The target, an aminoglycoside phosphotransferase domain-containing protein from leotiomyceta: MALVPQSVNLEQRWDTLNRAARLKICEQLRLLILELRTLRHAPGEFFLGHINRKPLGDIVFTSENCPPAGPFASVAEFHDWMSTTIKTPLRHHFPGKEVSEIPDAYREAMSDDWDVVFTHADLHPSNVMVSDESNESSCKITAIIDWRQSGWYPDYWEFCKAAYTADVYGEWLDVYIPLFLDEPSCVDT

The starting design, a 64-residue minibinder: MSRSSIVLYVRYLFFQQVLISAGLDSPASFSEYFRRYRENPDEAEAEYKDLKRDFIRKARERLQ

This is the structural model for those sequences.
Amino acid sequence: MALVPQSVNLEQRWDTLNRAARLKICEQLRLLILELRTLRHAPGEFFLGHINRKPLGDIVFTSENCPPAGPFASVAEFHDWMSTTIKTPLRHHFPGKEVSEIPDAYREAMSDDWDVVFTHADLHPSNVMVSDESNESSCKITAIIDWRQSGWYPDYWEFCKAAYTADVYGEWLDVYIPLFLDEPSCVDT
Amino acid sequence: MSRSSIVLYVRYLFFQQVLISAGLDSPASFSEYFRRYRENPDEAEAEYKDLKRDFIRKARERLQ
């Protein structure tokens, strides 16, 4: 039966699941994320980036409007890169200034003290494959797909990207994402 | 307690890059975005959600 494993993603199945089944899926997502976060760089090979030290592949960074995102040797280098990337399109509002001369008070206040973890970077229900069984209580995750954006990111990235890709007026963002991803706290930084 | 500044910063980056790649105007006031969240976070969040929903509608029209 070669066809069953590829037929259904969580986005397709979601509306047919009761709350108890949805909570079980979220628990499985939490455990999978914790497992990913046990992965470590090879000794002496710390970096932020995609596999083989390529630039980070988040789709926001791979557009023609954005320079390659890394690889970076530190979270501080990544944060400096984000600041430059934000400021570059704003140059025409600051005539006569170089990008480095445009102020970014938020970068100055930003902590660089974040763990770097292996991150999927595209955790959307369409990338979560689930069993296609009529008994909703037995619905379980069978695969996480589409790792093209994955890599070594600061530990806040999985939450930020998942929240950004979610429907802004839906329960996925408001109820379910918080069950498997912790929102970063400004106090904890 | 307002939403974490790193979440707002990264969200601004995402939204800015998506708007620019779609050929739409970039937000002109980076500091205004953060000021709104500092002063009235619930109102600022609602404004962001409305703006993002409007962007999605415009992007779908371009695919027509």
């Amino acid at each position: 039966m070669a066809l069953v494993p590829q037929s259904v993603n969580l986005e397709q199945r979601w509306d047919t699941l009761n709350r108890a089944a949805r909570l079980k899926i979220c628990e499985q997502l939490r455990l999978l994320i914790l497992e990913l976060r046990t992965l470590r760089h090879a000794p002496g090979e710390f970096f932020l980036g995609h596999i083989n030290r390529k630039p980070l592949g988040d789709i926001v960074f791979t557009s023609e409007n954005c320079p390659p995102a890394g690889p970076f040797a530190s979270v501080a280098e990544f944060h400096d890169w984000m600041s430059t990337t934000i400021k570059t399109p704003l140059r025409h509002h600051f005539p006569g200034k170089e990008v480095s001369e445009i102020p970014d008070a938020y970068r100055e206040a930003m902590s660089d003290d974040w763990d770097v973890v292996f991150t999927h970077a595209d955790l959307h229900p369409s990338n979560v494959m689930v069993s296609d069984e009529s008994n909703e209580s037995s619905c379980k995750i069978t695969a996480i797909i589409d790792w093209r954006q994955s890599g070594w990111y600061p530990d806040y990235w999985e939450f930020c990207k998942a929240a950004y890709t979610a429907d802004v007026y839906g329960e996925w963002l408001d109820v379910y994402i918080p069950l498997f991803l912790d929102e970063p706290s400004c106090v904890d930084t | 307690m307002s939403r974490s500044s790193i979440v707002l910063y990264v969200r601004y980056l995402f939204f800015q890059q998506v708007l620019i790649s779609a050929g739409l105007d970039s937000p002109a006031s980076f500091s205004e975005y953060f000021r709104r969240y500092r002063e009235n976070p619930d109102e600022a969040e609602a404004e962001y959600k409305d703006l993002k929903r409007d962007f999605i509608r415009k992007a779908r029209e371009r695919l027509q």

The binder's first helix lay along a largely hydrophobic target surface that included Phe61, Met82, Ile86 and Trp157. Its second helix reached target Tyr106, and its third met target Tyr164, Val168 and Tyr169. All structures were modelled, so every effect on binding is a prediction rather than a measurement. Substitutions below are always in the binder, and their contact partners belong to the target.

The first mutant combined Ser4→Ala in the opening loop with Lys52→Tyr in helix 3. Ser4 had touched Ser185, while Lys52 lay against Tyr164 and Val168. Computed binding went down. In a shifted pose, Ala4 had no lasting partner, and Tyr52 kept a hydrogen bond to the Tyr164 backbone but traded Val168 for Thr165. Either loss could have mattered.

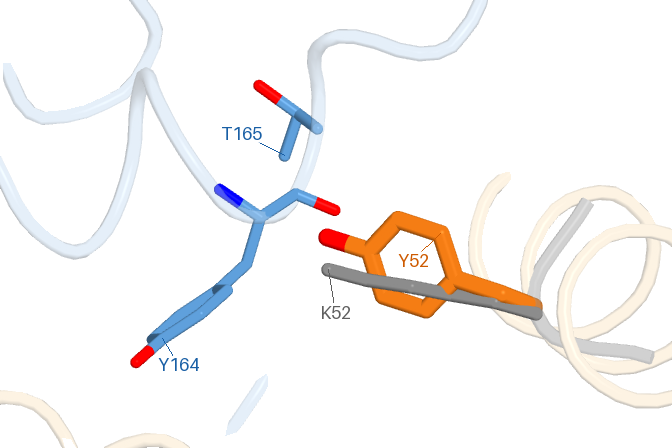
Lys52→Tyr, with the old binder laid onto the new pose, the old side chain gray, the new one orange, and target Tyr164 and Thr165 blue. The close-ups each come from a single predicted structure, whose polar contacts are dashed; only those that persist from model to model count as bonds in the text.

Leu13→Val and Phe14→Asp changed the middle of helix 1. Leu13 had contacted Phe61, Met82, Thr85 and Ile86, and Phe14 had sat among Val60, Trp157, Cys160, Lys161 and Tyr164. The modelled interaction got weaker. The binder moved, with Val13 retaining only Ile86 and Asp14 only Val60. The shorter side chains probably left hydrophobic surface uncovered.

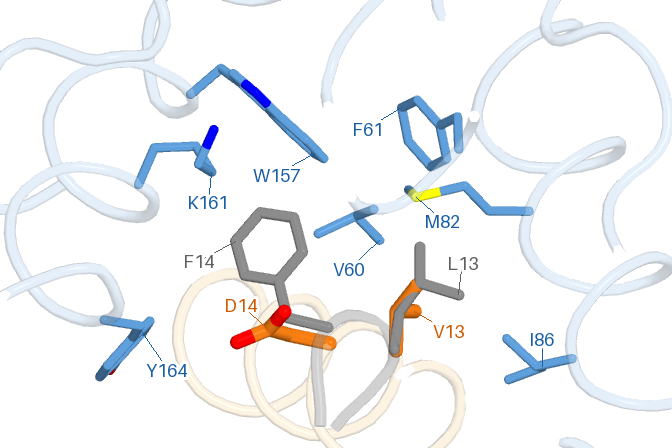
Leu13→Val and Phe14→Asp with target Val60, Phe61, Ile86 and Trp157.

Also in helix 1, Val7→Thr and Tyr12→Leu replaced a valine touching Phe159, Cys160 and Pro184 and a tyrosine resting on Ile86. This mutant scored about level with the start, which remained the running best. Thr7 kept only Cys160 and Leu12 disengaged, but a shift in pose let binder Tyr9 hydrogen-bond to the Ser83 backbone, perhaps compensating.

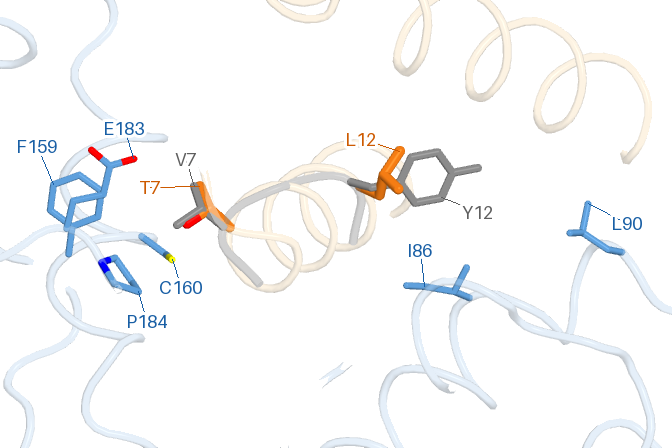
Val7→Thr and Tyr12→Leu with target Ile86, Phe159, Cys160 and Pro184.

Leu13→Phe enlarged the side chain facing Phe61, Met82, Thr85 and Ile86, while nearby Phe15→Thr removed a ring that only grazed Tyr164. Computed binding went up, making this the running best. In an altered pose, Phe13 kept the leucine's partners and added Trp81, and Thr15 hydrogen-bonded to Tyr164 through both backbone and side chain. Fuller packing, the polar bonds or both may have helped.

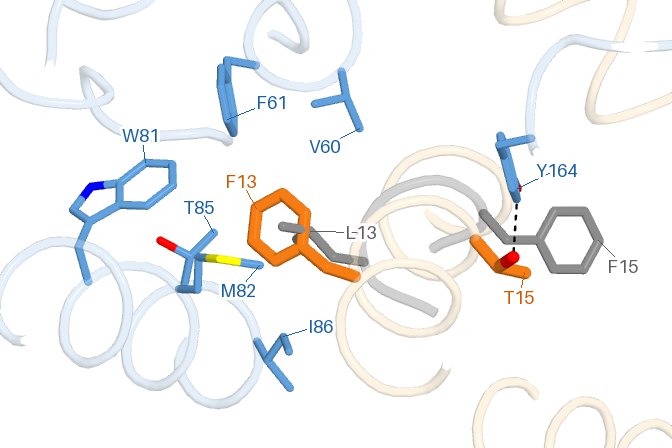
Leu13→Phe and Phe15→Thr with target Phe61, Trp81, Met82 and Tyr164.

Tyr9→Lys and Phe14→Lys put charges into helix 1. Tyr9 had touched Met82, Ile86, Tyr106 and Met110 and hydrogen-bonded to Asp104; Phe14 had met Val60, Trp157, Lys161 and Tyr164. Predicted binding hardly changed, and neither was kept. Lys9 bonded to Tyr106. Lys14 retained most of the ring's partners and formed a salt bridge with Asp58, possibly offsetting repulsion from Lys161.

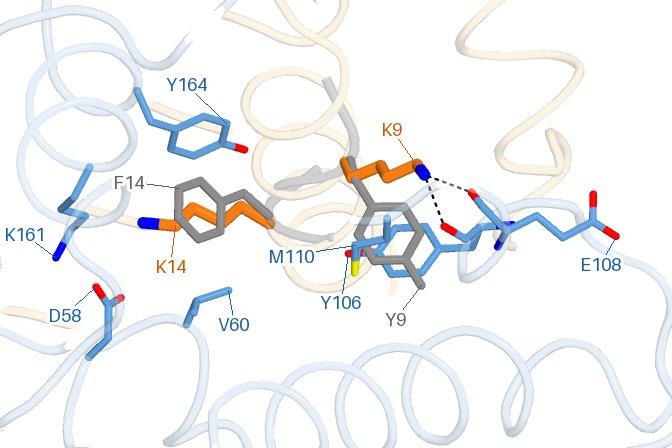
Tyr9→Lys and Phe14→Lys with target Asp58, Tyr106, Met110 and Lys161.

Val7→Thr returned alongside Arg38→Thr in helix 2. Val7 had lain against Cys160 and Pro184, and Arg38 had brushed Tyr106. The mutant scored above the running best and replaced it. Thr7 touched only Cys160 and Thr38 had no stable contact, although binder Pro27 moved from target Leu90 to His92. These contacts did not explain the gain.

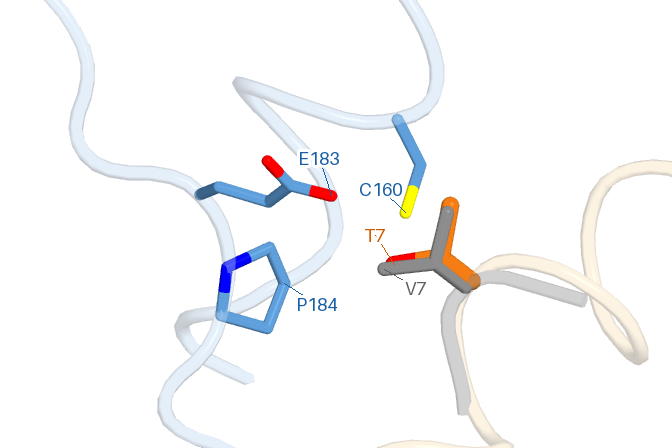
Val7→Thr with target Cys160, Glu183 and Pro184.

Next came Ser4→Tyr, at a glancing contact with Cys186, and Arg60→Lys, at a salt bridge from helix 3 to Asp122. The pair was predicted to bind more weakly. Tyr4 reached Tyr106, and Lys60 touched Ile59 and bridged Asp122 and Asp146. However, binder Thr15 lost its bonds to Tyr164, which may have outweighed those additions.

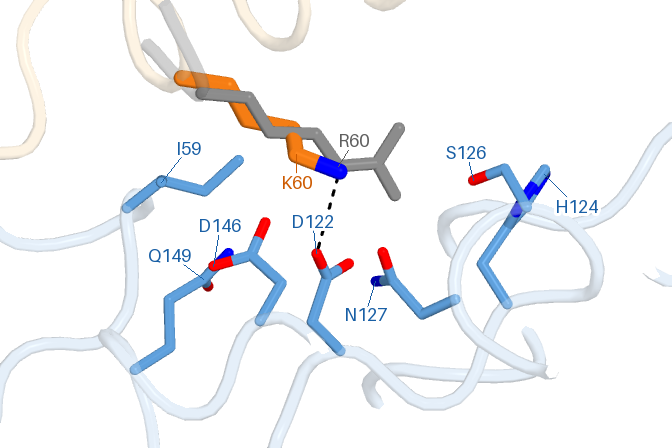
Arg60→Lys with target Ile59, Asp122 and Asp146.

Thr38→Arg restored arginine at a position without a partner, and Leu63→Gln changed a tail residue lying on Ile59, Arg148 and Gln149. Computed binding fell. Arg38 stayed free, while Gln63 kept a backbone bond to Arg148 and exchanged packing against Gln149 for a hydrogen bond. Burying an amide costs hydration, so that may have been a poor trade, though the reversal at 38 could also have contributed.

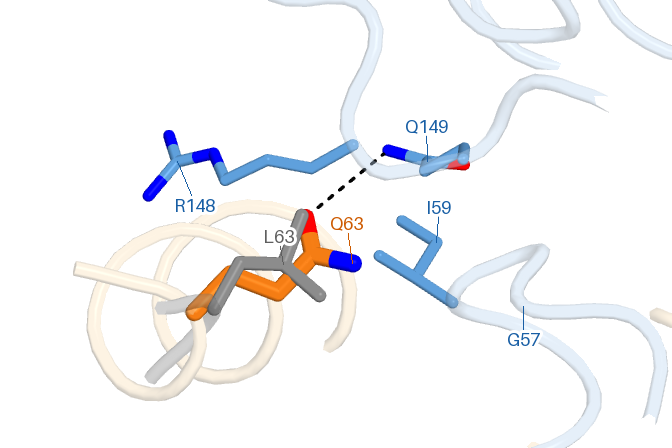
Leu63→Gln with target Ile59, Arg148 and Gln149.

Near the amino terminus, Arg3→Tyr replaced a loop residue skimming Ser185 and Cys186, and Ser5→Leu a helix 1 residue with no regular contact. The modelled interaction got stronger, and both were carried forward. Tyr3 stayed peripheral, but Leu5 settled against Tyr106, Ala109 and Met110. Covering that hydrophobic patch was the likelier cause, although neither substitution was tested alone.

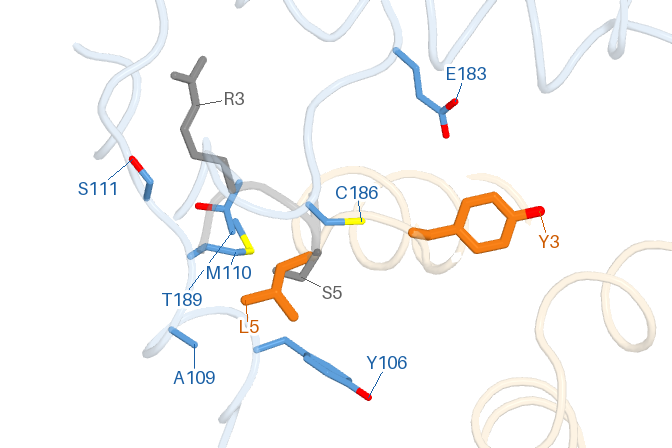
Ser5→Leu and Arg3→Tyr with target Tyr106, Ala109, Met110 and Cys186.

Phe30→Ile altered the helix 2 contact with Pro89 and Leu90, and Lys52→Arg the helix 3 contact with Tyr164. This mutant scored far below the running best. Arg52 reproduced the lysine's interactions, whereas Ile30 came away from the target, suggesting that the ring's reach mattered.

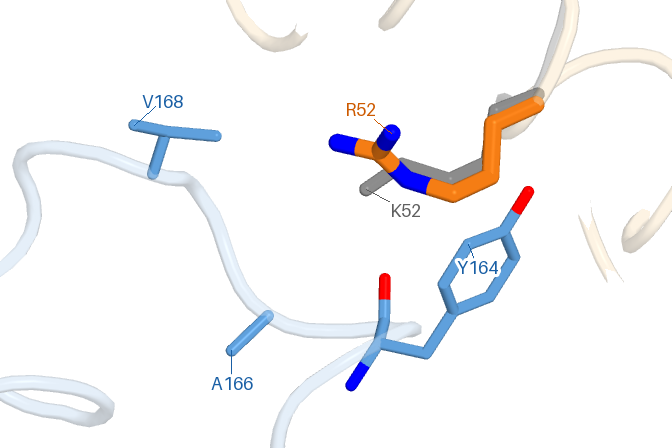
Lys52→Arg with target Tyr164, Ala166 and Val168.

Ile56→Leu and Arg60→Ile both lay in helix 3, where Ile56 had spanned Ile59 and Thr165 and Arg60 had paired with Asp122. Computed binding dropped sharply. Leu56 held only Ile59, Ile60 found no partner, and binder Thr15 lost its bonds to Tyr164. Removing the charge pair plausibly added to the cost of poorer packing.

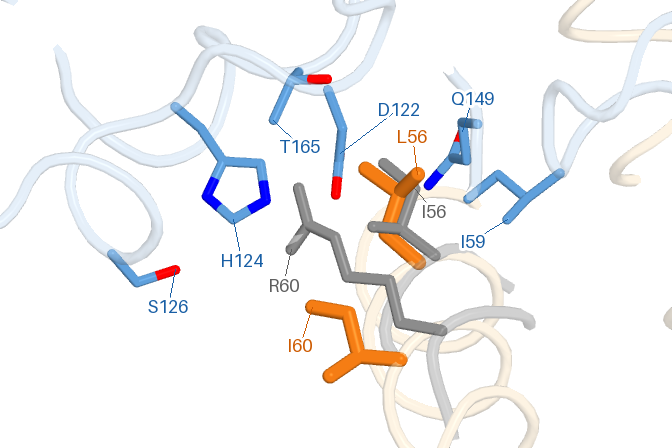
Arg60→Ile and Ile56→Leu with target Ile59, Asp122 and Thr165.

Tyr12→Glu, at the Ile86 contact, was combined with Leu63→Gln, beside Ile59, Arg148 and Gln149. The modelled interaction got much weaker. Glu12 turned to Tyr106, and Gln63 added hydrogen bonds to Gly57 and Gln149 but stopped packing against Arg148. The new polar bonds apparently could not replace the lost nonpolar contact.

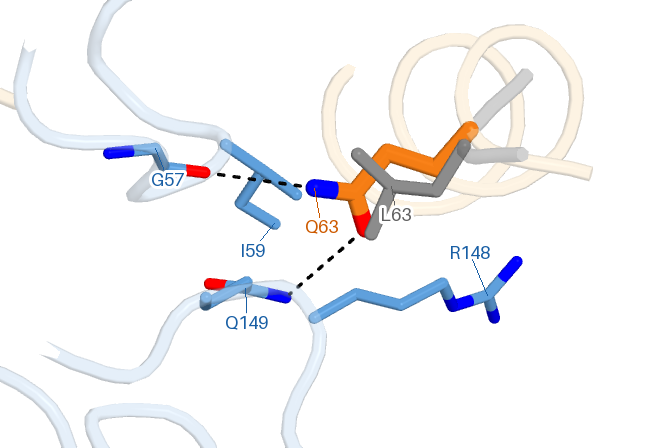
Leu63→Gln with target Gly57, Ile59, Arg148 and Gln149.

Tyr3→Lys and Phe30→Tyr changed a residue loosely touching Glu183 and Cys186 and the ring on Pro89 and Leu90. The mutant was predicted to bind far more weakly. Lys3 remained marginal, Tyr30 kept only Leu90, and binder Pro27 left His92. The added hydroxyl may have unsettled helix 2 on this patch.

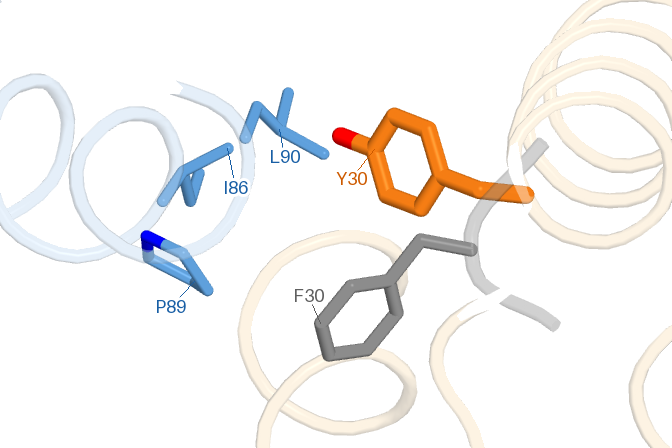
Phe30→Tyr with target Ile86, Pro89 and Leu90.

Pro27→Leu replaced the helix 2 residue against His92, and Arg60→Lys the partner of Asp122. Computed binding went down steeply. Lys60 preserved the salt bridge and added Ile59, but Leu27 merely grazed Leu90, and binder Phe30 lost Pro89. Proline may have helped position helix 2, though a cost from lysine could not be excluded.

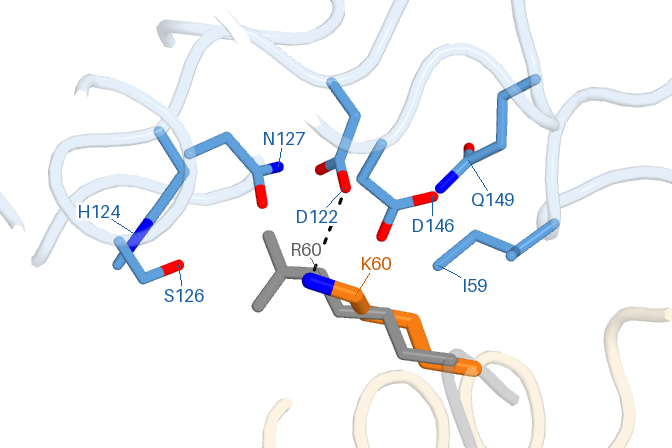
Arg60→Lys with target Ile59, Asp122 and His124.

Phe13→Ile and Ile56→Leu changed the ring among Phe61, Trp81, Met82, Thr85 and Ile86 and the side chain between Ile59 and Thr165. The result scored far below the running best. Ile13 lost both aromatic partners and Leu56 lost Ile59, suggesting that these sites needed a matching shape as well as hydrophobicity.

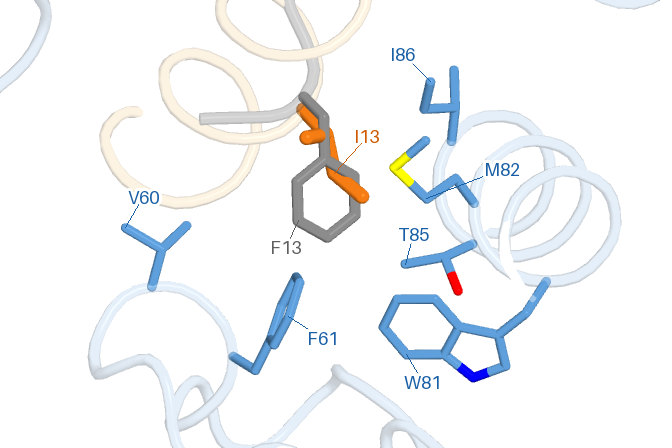
Phe13→Ile with target Phe61, Trp81, Met82 and Ile86.

The best design overall, predicted to bind far more tightly than the start, carried Arg3→Tyr, Ser5→Leu, Val7→Thr, Leu13→Phe, Phe15→Thr and Arg38→Thr: MSYSLITLYVRYFFTQQVLISAGLDSPASFSEYFRRYTENPDEAEAEYKDLKRDFIRKARERLQ

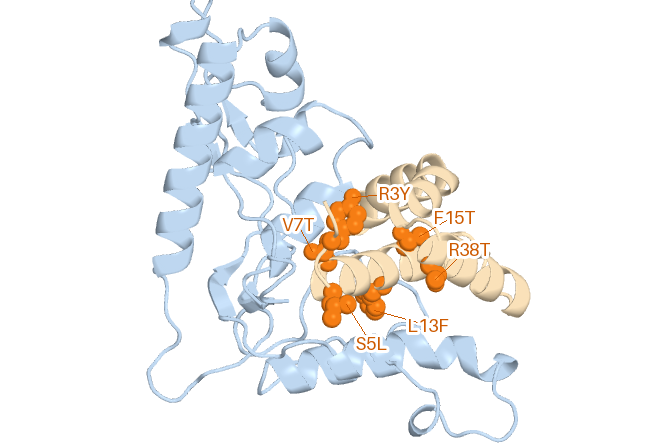
The final complex, with the target pale blue, the binder pale orange and the substituted side chains as orange spheres.

In this confidently modelled interface, binder Ile6, Tyr9, Val10, Tyr12 and Phe14 formed much of the contact face of helix 1. Around them, the predictions favored leucine at 5 against target Tyr106 and Met110, an aromatic ring at 13 reaching target Phe61 and Trp81, and a small hydrogen-bonding residue at 15 beside target Tyr164. Binder position 14 seemed to need length, since lysine was tolerated in one pairing while aspartate fared worse in another.

Elsewhere on the binder, the predictions favored Pro27 and Phe30 against target Pro89, Leu90 and His92, hydrophobic Ile56 and Leu63 around target Ile59, and Arg60 opposite target Asp122. They disfavored mutants with valine or isoleucine at 13, isoleucine or tyrosine at 30, leucine at 27 or 56, glutamine at 63, and isoleucine or even lysine at 60. Because substitutions came in pairs, each preference remains an inference, but extra polar contacts generally did not raise computed binding when existing packing was lost.